# A minibinder against a gammaproteobacterial glutathione S-transferase

The target was a glutathione S-transferase from Gammaproteobacteria.

Target sequence: MAIIYGVPASPYVRKVMLAHAFKQVNYELKVTMPGSEDEEFRQASPFGKVPGYRTDDGFSFCDSSVIIAYLEKTTTDHKLYPDNANQLAKALWIEEYADTKMMEATAALYYQRVIGPKFFEHQTDPERVKELIEKVIPQALNYIESQLTTSWVIDELFSIADLAVAANLINLFHADFDIDVNQWPKLSAYADRILELEIVQQQMGIETKMFS

Starting binder sequence: SEEEEEARAKLMAAAYLIKEHTPDVIDGIIEDALAKGKSVEEVDAIMQHMVDRLISILADLAITPEHEALVEEYAAIIRRFKAEGMAKFKRLKG

Co-folded model of the target and the binder:
């Protein structure tokens, strides 16, 4: 059984967990902090970042995108990477965008509404929340809206891009962000489809239990 | 037990979020203190209050001796963040 090293509170660990659930691949989650000196974790993640990964036969490595690419190579069903080169390029680009620019925006609201109040005696900063809601997050969502045509990021083909976008939407769900159907009609419908996925429901159940 | 596993998972989630955000919070404290001309003693008190609160949050989640050992490990990390932040403030203050 493969081992995922990390904490589900990490959105990159979340993405790897969603990928395993989507592919119906069993794993053990070994709860591990970034920077842990555990020898097995250090072998998997030399710089101490989560997730780390260990295959069933003992091969270790890290990075959320690398782990999912490896998982794709070792499975035959429930594909996450399109065979068509142009579709692959778009899927990988949207994954990169979601993991970087989009995550910066959605994690910022998650900090303001959840993390700051819980741990740092911060009240929500009204000026910063207003900026995030009215400017920063809409810019990120407008781009995803423009990339949606039918069911998924790559038309009717569910892919790694959808898992990466889902990781961001889960931040917004935790932060009680309303995806206004009038402003984002495609993304609002898309977010409903993502939320209805069993893999997403299971993931949100895990995370809600940990944060409560 | 299930209760012990649940408590451990909550402890580790809190510790993760604290570790990921404390350096940025410290940088914010330093920026504000430099702008307002706060003394080293004032900044030390502000950072110590934050450290004590964060450790208390983690300690409240511990229900076994193993959980308490994890709290001590993360407390050391949080204290190191404060020490590094105080050193940074002193350098920038001149």
């Amino acid at each position: 059984m493969a081992i995922i090293y990390g904490v589900p509170a990490s959105p990159y660990v979340r993405k790897v967990m969603l990928a395993h659930a989507f592919k119906q691949v069993n794993y053990e989650l070994k709860v591990t902090m970034p920077g842990s000196e555990d020898e097995e974790f250090r072998q998997a993640s030399p710089f101490g970042k989560v997730p780390g990964y260990r295959t069933d036969d003992g091969f270790s490595f890290c990075d959320s995108s690398v782990i999912i690419a490896y998982l794709e190579k070792t499975t035959t069903d429930h594909k996450l990477y399109p065979d068509n080169a142009n579709q692959l390029a778009k899927a990988l680009w949207i994954e990169e965008y979601a993991d970087t620019k989009m995550m910066e925006a959605t994690a910022a609201l998650y900090y303001q509404r959840v993390i700051g109040p819980k741990f740092f005696e911060h009240q929500t900063d009204p000026e910063r929340v207003k900026e995030l809601i009215e400017k920063v997050i809409p810019q990120a969502l407008n781009y995803i809206e423009s990339q949606l045509t039918t069911s998924w990021v790559i038309d009717e083909l569910f892919s790694i891009a959808d898992l990466a976008v889902a990781a961001n939407l889960i931040n917004l769900f935790h932060a009680d962000f309303d995806i206004d159907v009038n402003q984002w009609p495609k993304l609002s419908a898309y977010a409903d489809r993502i939320l209805e996925l069993e893999i997403v429901q299971q993931q949100m159940g895990i995370e809600t239990k940990m944060f409560s | 037990s299930e209760e012990e596993e649940e408590a451990r998972a909550k402890l580790m989630a809190a510790a993760y979020l604290i570790k990921e955000h404390t350096p940025d919070v410290i940088d914010g404290i330093i920026e504000d203190a430099l702008a307002k001309g706060k003394s080293v003693e004032e900044v030390d008190a502000i950072m110590q209050h934050m450290v004590d609160r964060l450790i208390s949050i983690l300690a409240d989640l511990a229900i076994t001796p193993e959980h308490e050992a994890l709290v001590e490990e993360y407390a050391a990390i949080i204290r190191r963040f404060k020490a590094e932040g105080m050193a940074k403030f002193k350098r920038l203050k001149g």

All structures and outcomes here were computed, with designs judged by a score of the predicted interface rather than by experiment.

## E6D, M12L and I18L

In the starting binder, which served as the first template, Glu6 grazed the target's Lys209, Met12 lay against Val31, Thr32 and Met33, and Ile18 rested on Phe119. With all three changed, the design underperformed in silico and was dropped. Leu12 reached only Val31, while Asp6 and Leu18 kept the old partners. Thinner packing or the different branching of leucine may have mattered, but no change was isolated.

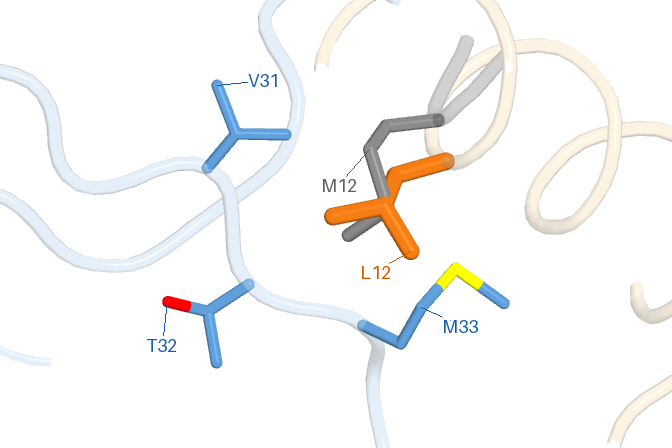
M12L beside the target's Val31, Thr32 and Met33, with the old side chain gray, the new one orange and target residues blue. Each close-up shows one of several predicted models, with close polar atoms joined by dashes; the text follows the consensus of the predictions, so the two can differ.

## I18H and I57V

The binder's Ile18 and Ile57 met the target's Phe119 from separate helices. This design was far inferior by the score and was discarded. No reliable binding arrangement was predicted. A polar imidazole and a shorter valine plausibly spoiled the hydrophobic seat for the phenyl ring, although their shares were unknown.

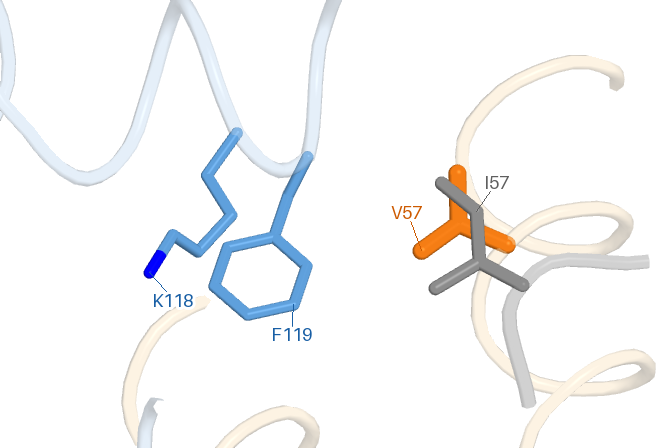
I57V near the target's Lys118 and Phe119.

## A14H

The binder's Ala14 touched only the target's Phe119. Histidine here outperformed alanine in silico, and the design became the template. His14 kept Phe119 and also reached Lys118 and Phe211, suggesting that the ring filled space a methyl group had left open.

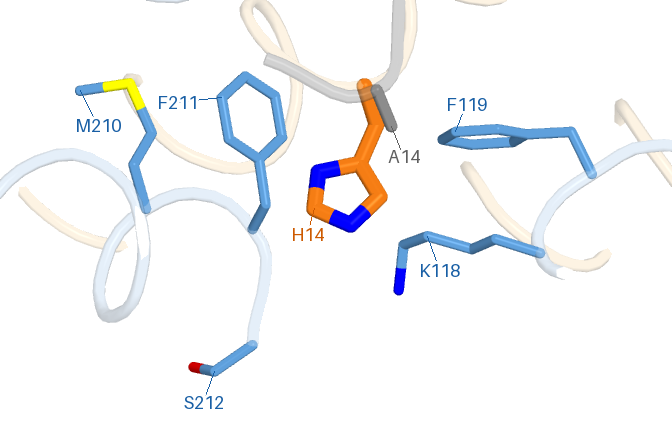
A14H among the target's Lys118, Phe119 and Phe211.

## M12E, K19I and H21N

The binder's Met12 covered target residues Val31 to Met33, Lys19 lay on Met33 and hydrogen-bonded to the Pro34 backbone, and His21 met Tyr111, Ile115 and Phe120. The triple change proved superior by the score and was carried forward.

Ile19 packed against Met33 and Pro34, Asn21 retained the histidine's partners, and Glu12 touched only Val31. The binder's third helix also engaged the target loop, with Ile77 on Gly35 and Ser36, and Arg80 bonded to the Gly35 backbone. A few contacts lapsed, including that of His14 with Phe211. A nonpolar residue at 19 may have suited the Met33–Pro34 surface, but the credit belonged to the set.

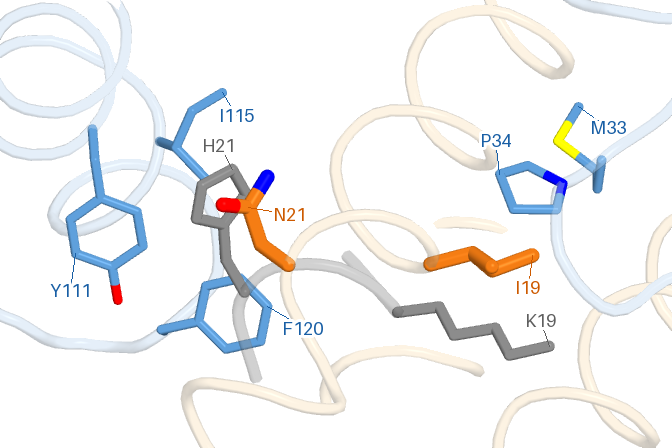
K19I and H21N with the target's Met33, Pro34, Tyr111, Ile115 and Phe120.

## A15S and M50Y

The binder's Ala15 sat on the target's Met33, and Met50 on Phe120. The design scored level with the template, which stayed. Ser15 kept its contact, and Tyr50 added a hydrogen bond to the Phe120 backbone while still packing there. Small gains and losses elsewhere may have cancelled out.

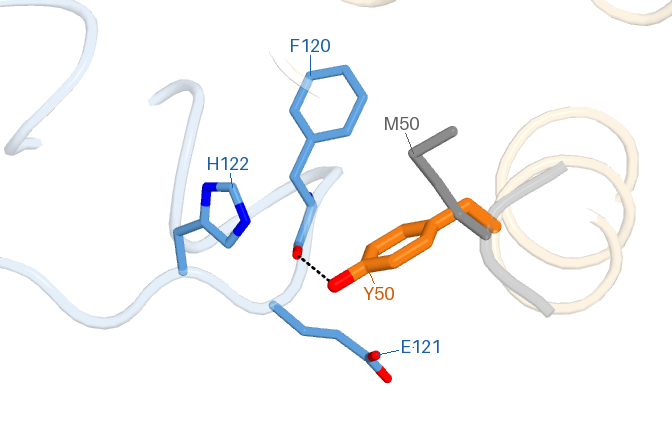
M50Y beside the target's Phe120, Glu121 and His122.

## Y74F

The binder's Tyr74 leaned on the target's Met33. Removing its hydroxyl made no appreciable difference in silico, so tyrosine was retained. Phe74 made the same contact, and the hydroxyl appeared dispensable.

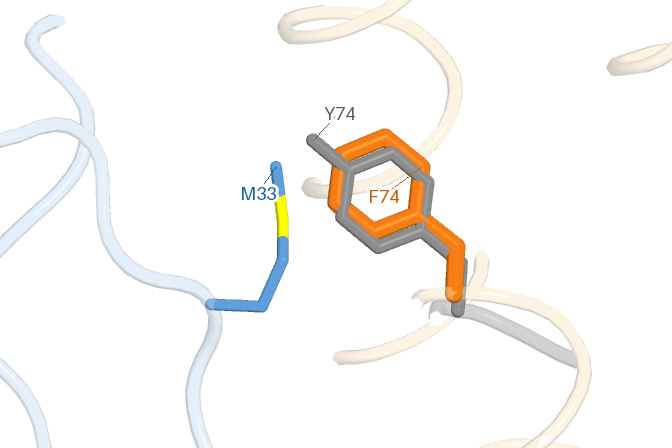
Y74F against the target's Met33.

## K10R and A13M

The binder's Lys10 brushed the target's Met210 and Ser212, while Ala13 packed against Met210 and Phe211. By the score, the pair tied with the template and was not adopted. Arg10 settled on Ser212 and Met13 extended to the target's Ala9, but the binder's Leu17 lost Phe211 as it gained Tyr110. The added bulk seemed to redistribute packing without improving it.

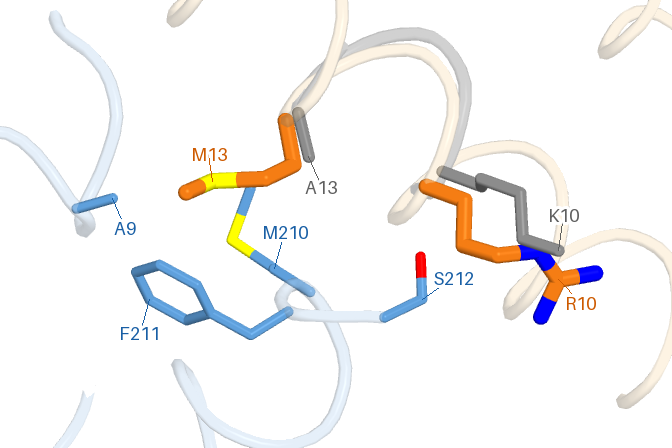
K10R and A13M near the target's Ala9, Met210, Phe211 and Ser212.

## E20F and R53Y

The binder's Glu20 only skimmed the target's Pro34, whereas Arg53 formed a salt bridge with Glu121 and a hydrogen bond to the Phe119 backbone. The template was kept, as this design underperformed in silico. Tyr53 packed on Phe119 and Glu121 without either polar bond, and Phe20 found no stable partner. The lost bonds or an unpartnered hydrophobic ring could have been responsible.

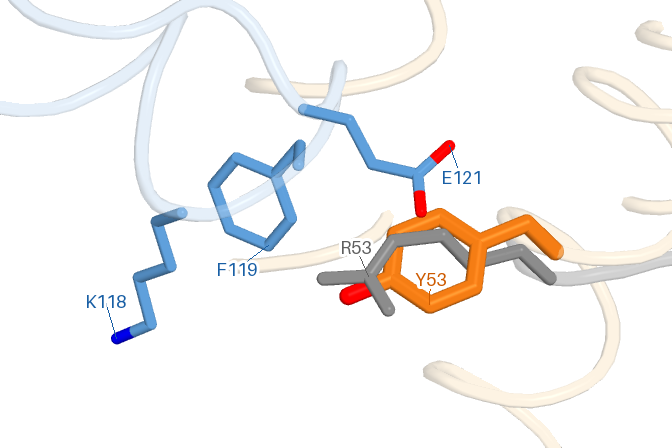
R53Y with the target's Lys118, Phe119 and Glu121.

## E12V and R80H

The binder's Glu12 touched the target's Val31. Arg80 bonded to the Gly35 backbone and paired with Glu37, though close to the like charge of Arg42. Changing both left the score essentially unmoved, and the template stood. Val12 spread across Val31, Thr32 and Met33, while His80 disengaged. New contacts, including a salt bridge from binder Glu6 to target Lys209, may have offset the loss.

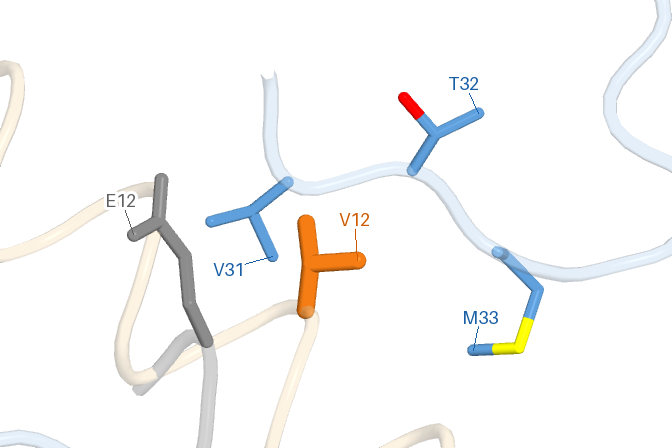
E12V beside the target's Val31, Thr32 and Met33.

## A9L, R53Q and R80Q

The binder's Ala9 grazed the target's Met210, while Arg53 and Arg80 formed salt bridges with Glu121 and Glu37. The resulting design was inferior by the score and was set aside. Leu9 packed on Lys209 and Gln53 hydrogen-bonded to Glu121, but Gln80 held no lasting contact. Giving up both charge pairs together was a plausible cost, although the preceding design had tolerated losing Arg80.

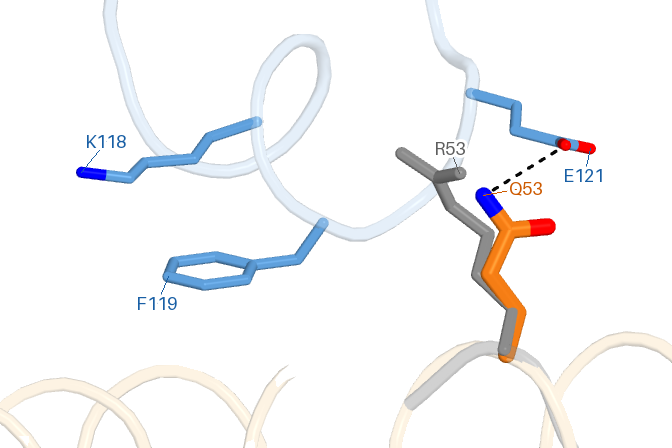
R53Q near the target's Lys118, Phe119 and Glu121.

## K10E and E73D

The binder's Lys10 lightly touched the target's Met210 and Ser212, and Glu73 did the same with Ser36. In silico the design matched the template without replacing it. Glu10 still brushed Met210, and Asp73 drew away. Such marginal contacts probably contributed little, which would explain the tolerance of a charge reversal.

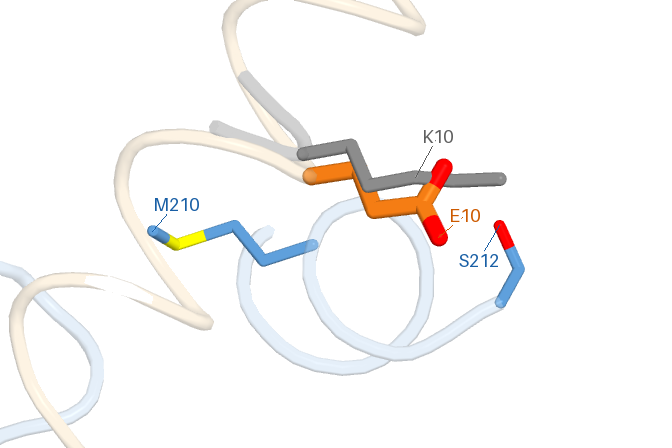
K10E near the target's Met210 and Ser212.

## T22I

The binder's Thr22 made only glancing contact with the target's Phe120. Isoleucine scored about the same, so threonine stayed. Ile22 did pack on the ring, but other binder residues already surrounded it, perhaps leaving little to gain.

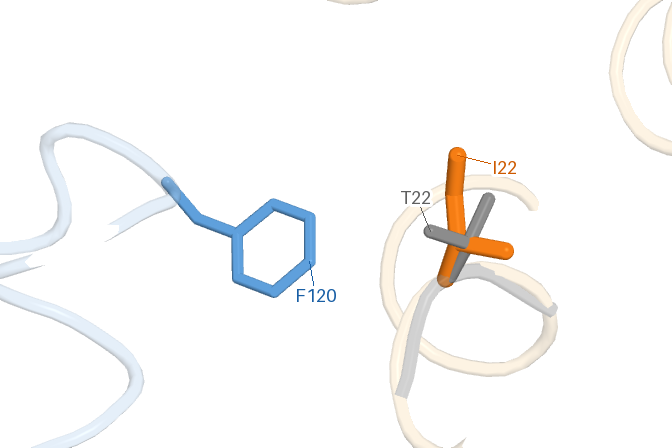
T22I beside the target's Phe120.

## A13G and D32E

The binder's Ala13 rested against the target's Met210 and Phe211, and Asp32 had no persistent target contact. This pair outperformed the template in silico and took its place. Gly13 scarcely reached Met210, and Glu32 remained off the interface. Meanwhile, binder Ala9 gained Lys209, Leu17 gained Tyr110, and Val25 lost Tyr111. Removing a methyl group may have let the helix settle differently, or glutamate may have favored the helical fold. The contacts did not decide between them.

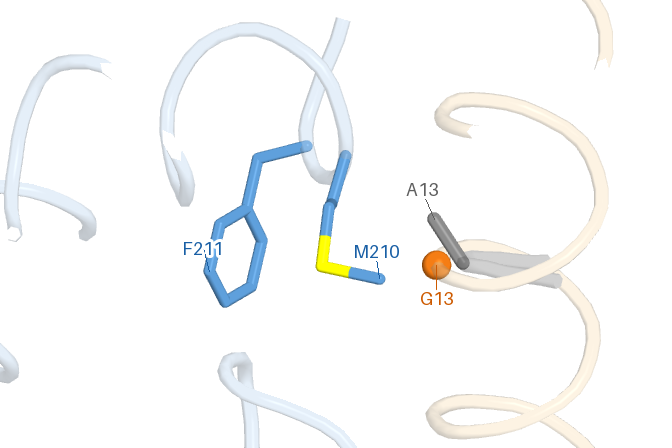
A13G near the target's Met210 and Phe211.

## E6L, H14N and L54Q

In the new template, Glu6 had no regular partner, His14 hydrogen-bonded to the target's Lys118 and packed on it and Phe119, and Leu54 lay on Phe119 and Phe120. The design came out even by the score and was not kept. Asn14 preserved the hydrogen bond and the Phe119 contact, Leu6 reached Lys209, and Gln54 loosened from both rings. Gain and loss may have balanced.

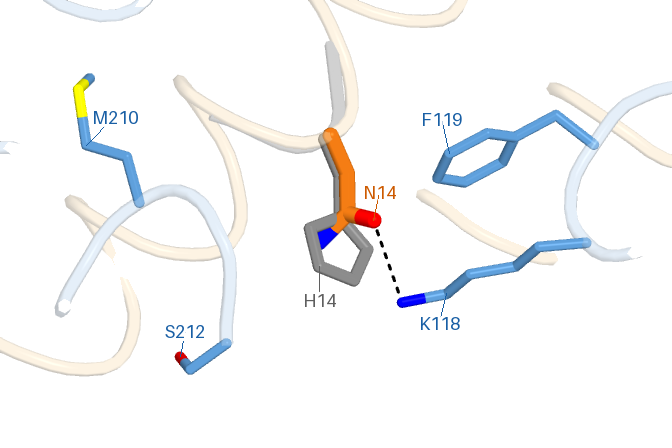
H14N with the target's Lys118 and Phe119.

## R53N

By this stage the binder's Arg53 bonded to the backbone of the target's Lys118 and packed on Glu121, without the earlier salt bridge. Asparagine performed comparably in silico, and arginine remained. Asn53 merely brushed Phe119, so the arginine's contacts appeared expendable in this template. The earlier losses involving position 53 may have depended on the salt bridge or on the accompanying changes.

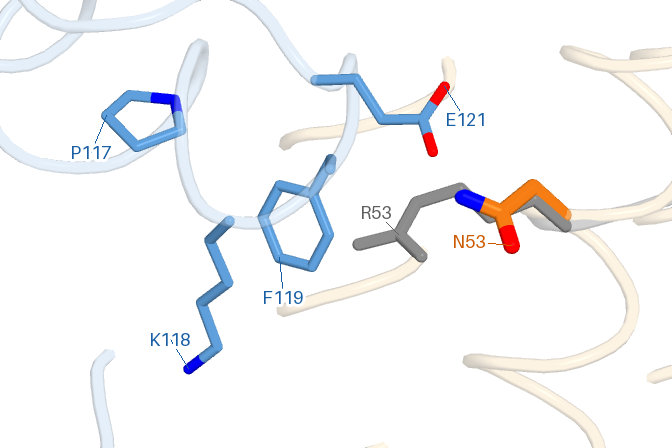
R53N near the target's Lys118, Phe119 and Glu121.

## Y74D

The binder's Tyr74 still lay against the target's Met33. Aspartate was neither superior nor inferior by the score, leaving the template unchanged. Asp74 hardly reached Met33, and binder Arg53 regained its bond to the Phe119 backbone. Even the aromatic ring at 74 therefore seemed nonessential.

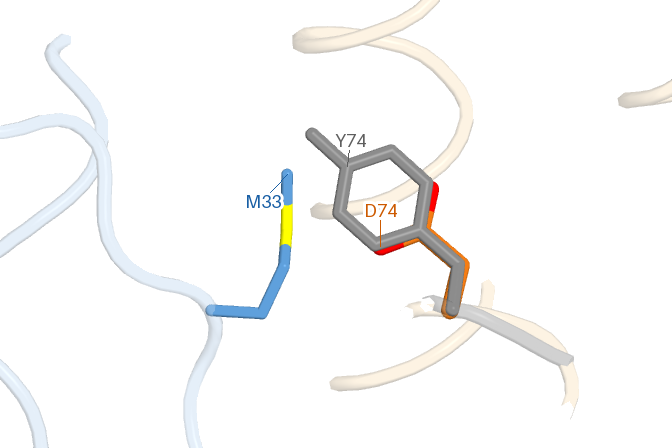
Y74D beside the target's Met33.

## K10W, V25T and Y74L

The binder's Lys10 packed on the target's Ser212, Val25 on Phe120 and His122, and Tyr74 on Met33. The combination underperformed by a wide margin in silico and was rejected. Trp10 and Leu74 kept the same partners, while Thr25 lost His122. These modest shifts did not explain so large a drop. Since position 74 had accepted both phenylalanine and aspartate, the bulky tryptophan or the polar threonine beside Phe120 seemed likelier causes.

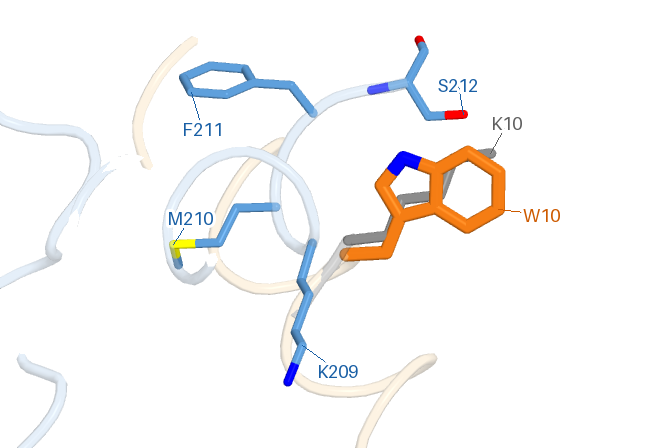
K10W near the target's Lys209, Met210, Phe211 and Ser212.

## H14Y and E20L

The binder's His14 engaged the target's Lys118 and Phe119, and Glu20 grazed Pro34. The score placed this design as inferior, and the template was retained. Tyr14 reproduced the histidine's contacts, including the hydrogen bond, while Leu20 had no consistent partner. As with E20F, an unpartnered hydrophobic residue at 20 accompanied a decline, but tyrosine might also have been too large at 14.

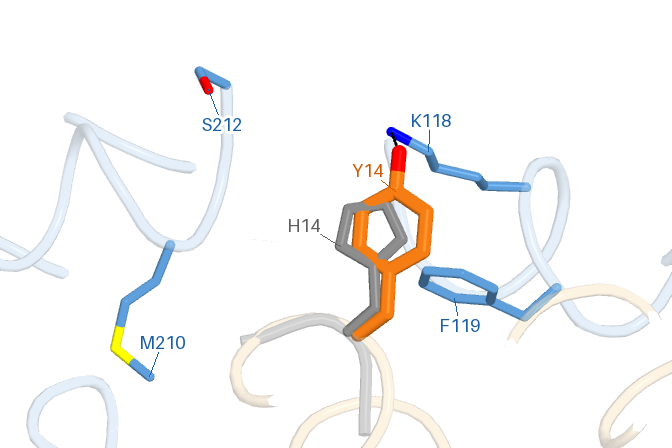
H14Y with the target's Lys118 and Phe119.

## The resulting binder

The best design carried M12E, A13G, A14H, K19I, H21N and D32E. It far outperformed the starting binder in silico, and its interface was predicted with confidence.

Final binder sequence: SEEEEEARAKLEGHAYLIIENTPDVIDGIIEEALAKGKSVEEVDAIMQHMVDRLISILADLAITPEHEALVEEYAAIIRRFKAEGMAKFKRLKG

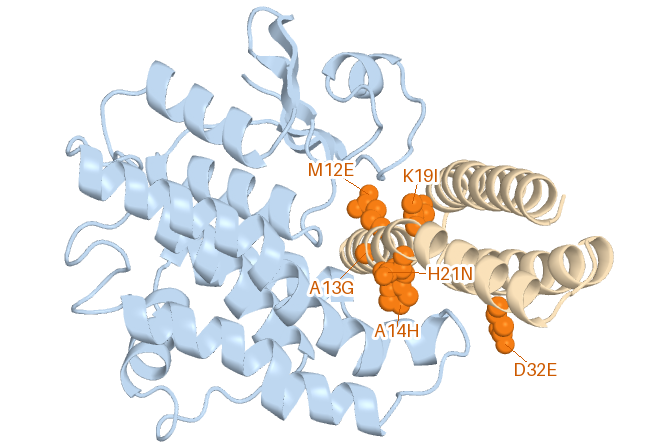
The whole complex, with the target pale blue, the binder pale orange and side chains differing from the start as orange spheres.

## What the target wants from a binder

The predictions favored a largely hydrophobic seat for the target's Phe119 and Phe120, built from binder Leu17, Ile18, Val25, Met50, Leu54 and Ile57, with Asn21 alongside. At binder position 14 they favored a medium-sized side chain able to pack on Phe119 and hydrogen-bond to Lys118. Histidine there was the only improvement traced to a single change, and asparagine was tolerated in combination.

A second patch ran along the target's Val31 to Glu37, met by binder Tyr16, Ile19, Ile77 and Arg80. Nonpolar packing on Met33 and Pro34 and glycine at binder position 13 were favored, though only within combined changes. Positions 22, 53 and 74 accepted single substitutions without benefit.

The predictions argued against disturbing Ile18 and Ile57, placing hydrophobic residues at 20, or removing Arg53 and Arg80 together while both formed salt bridges. They also cast doubt on tryptophan at 10 and threonine at 25. Each of these warnings came from a design with several changes, and extra contacts alone often brought no predicted gain.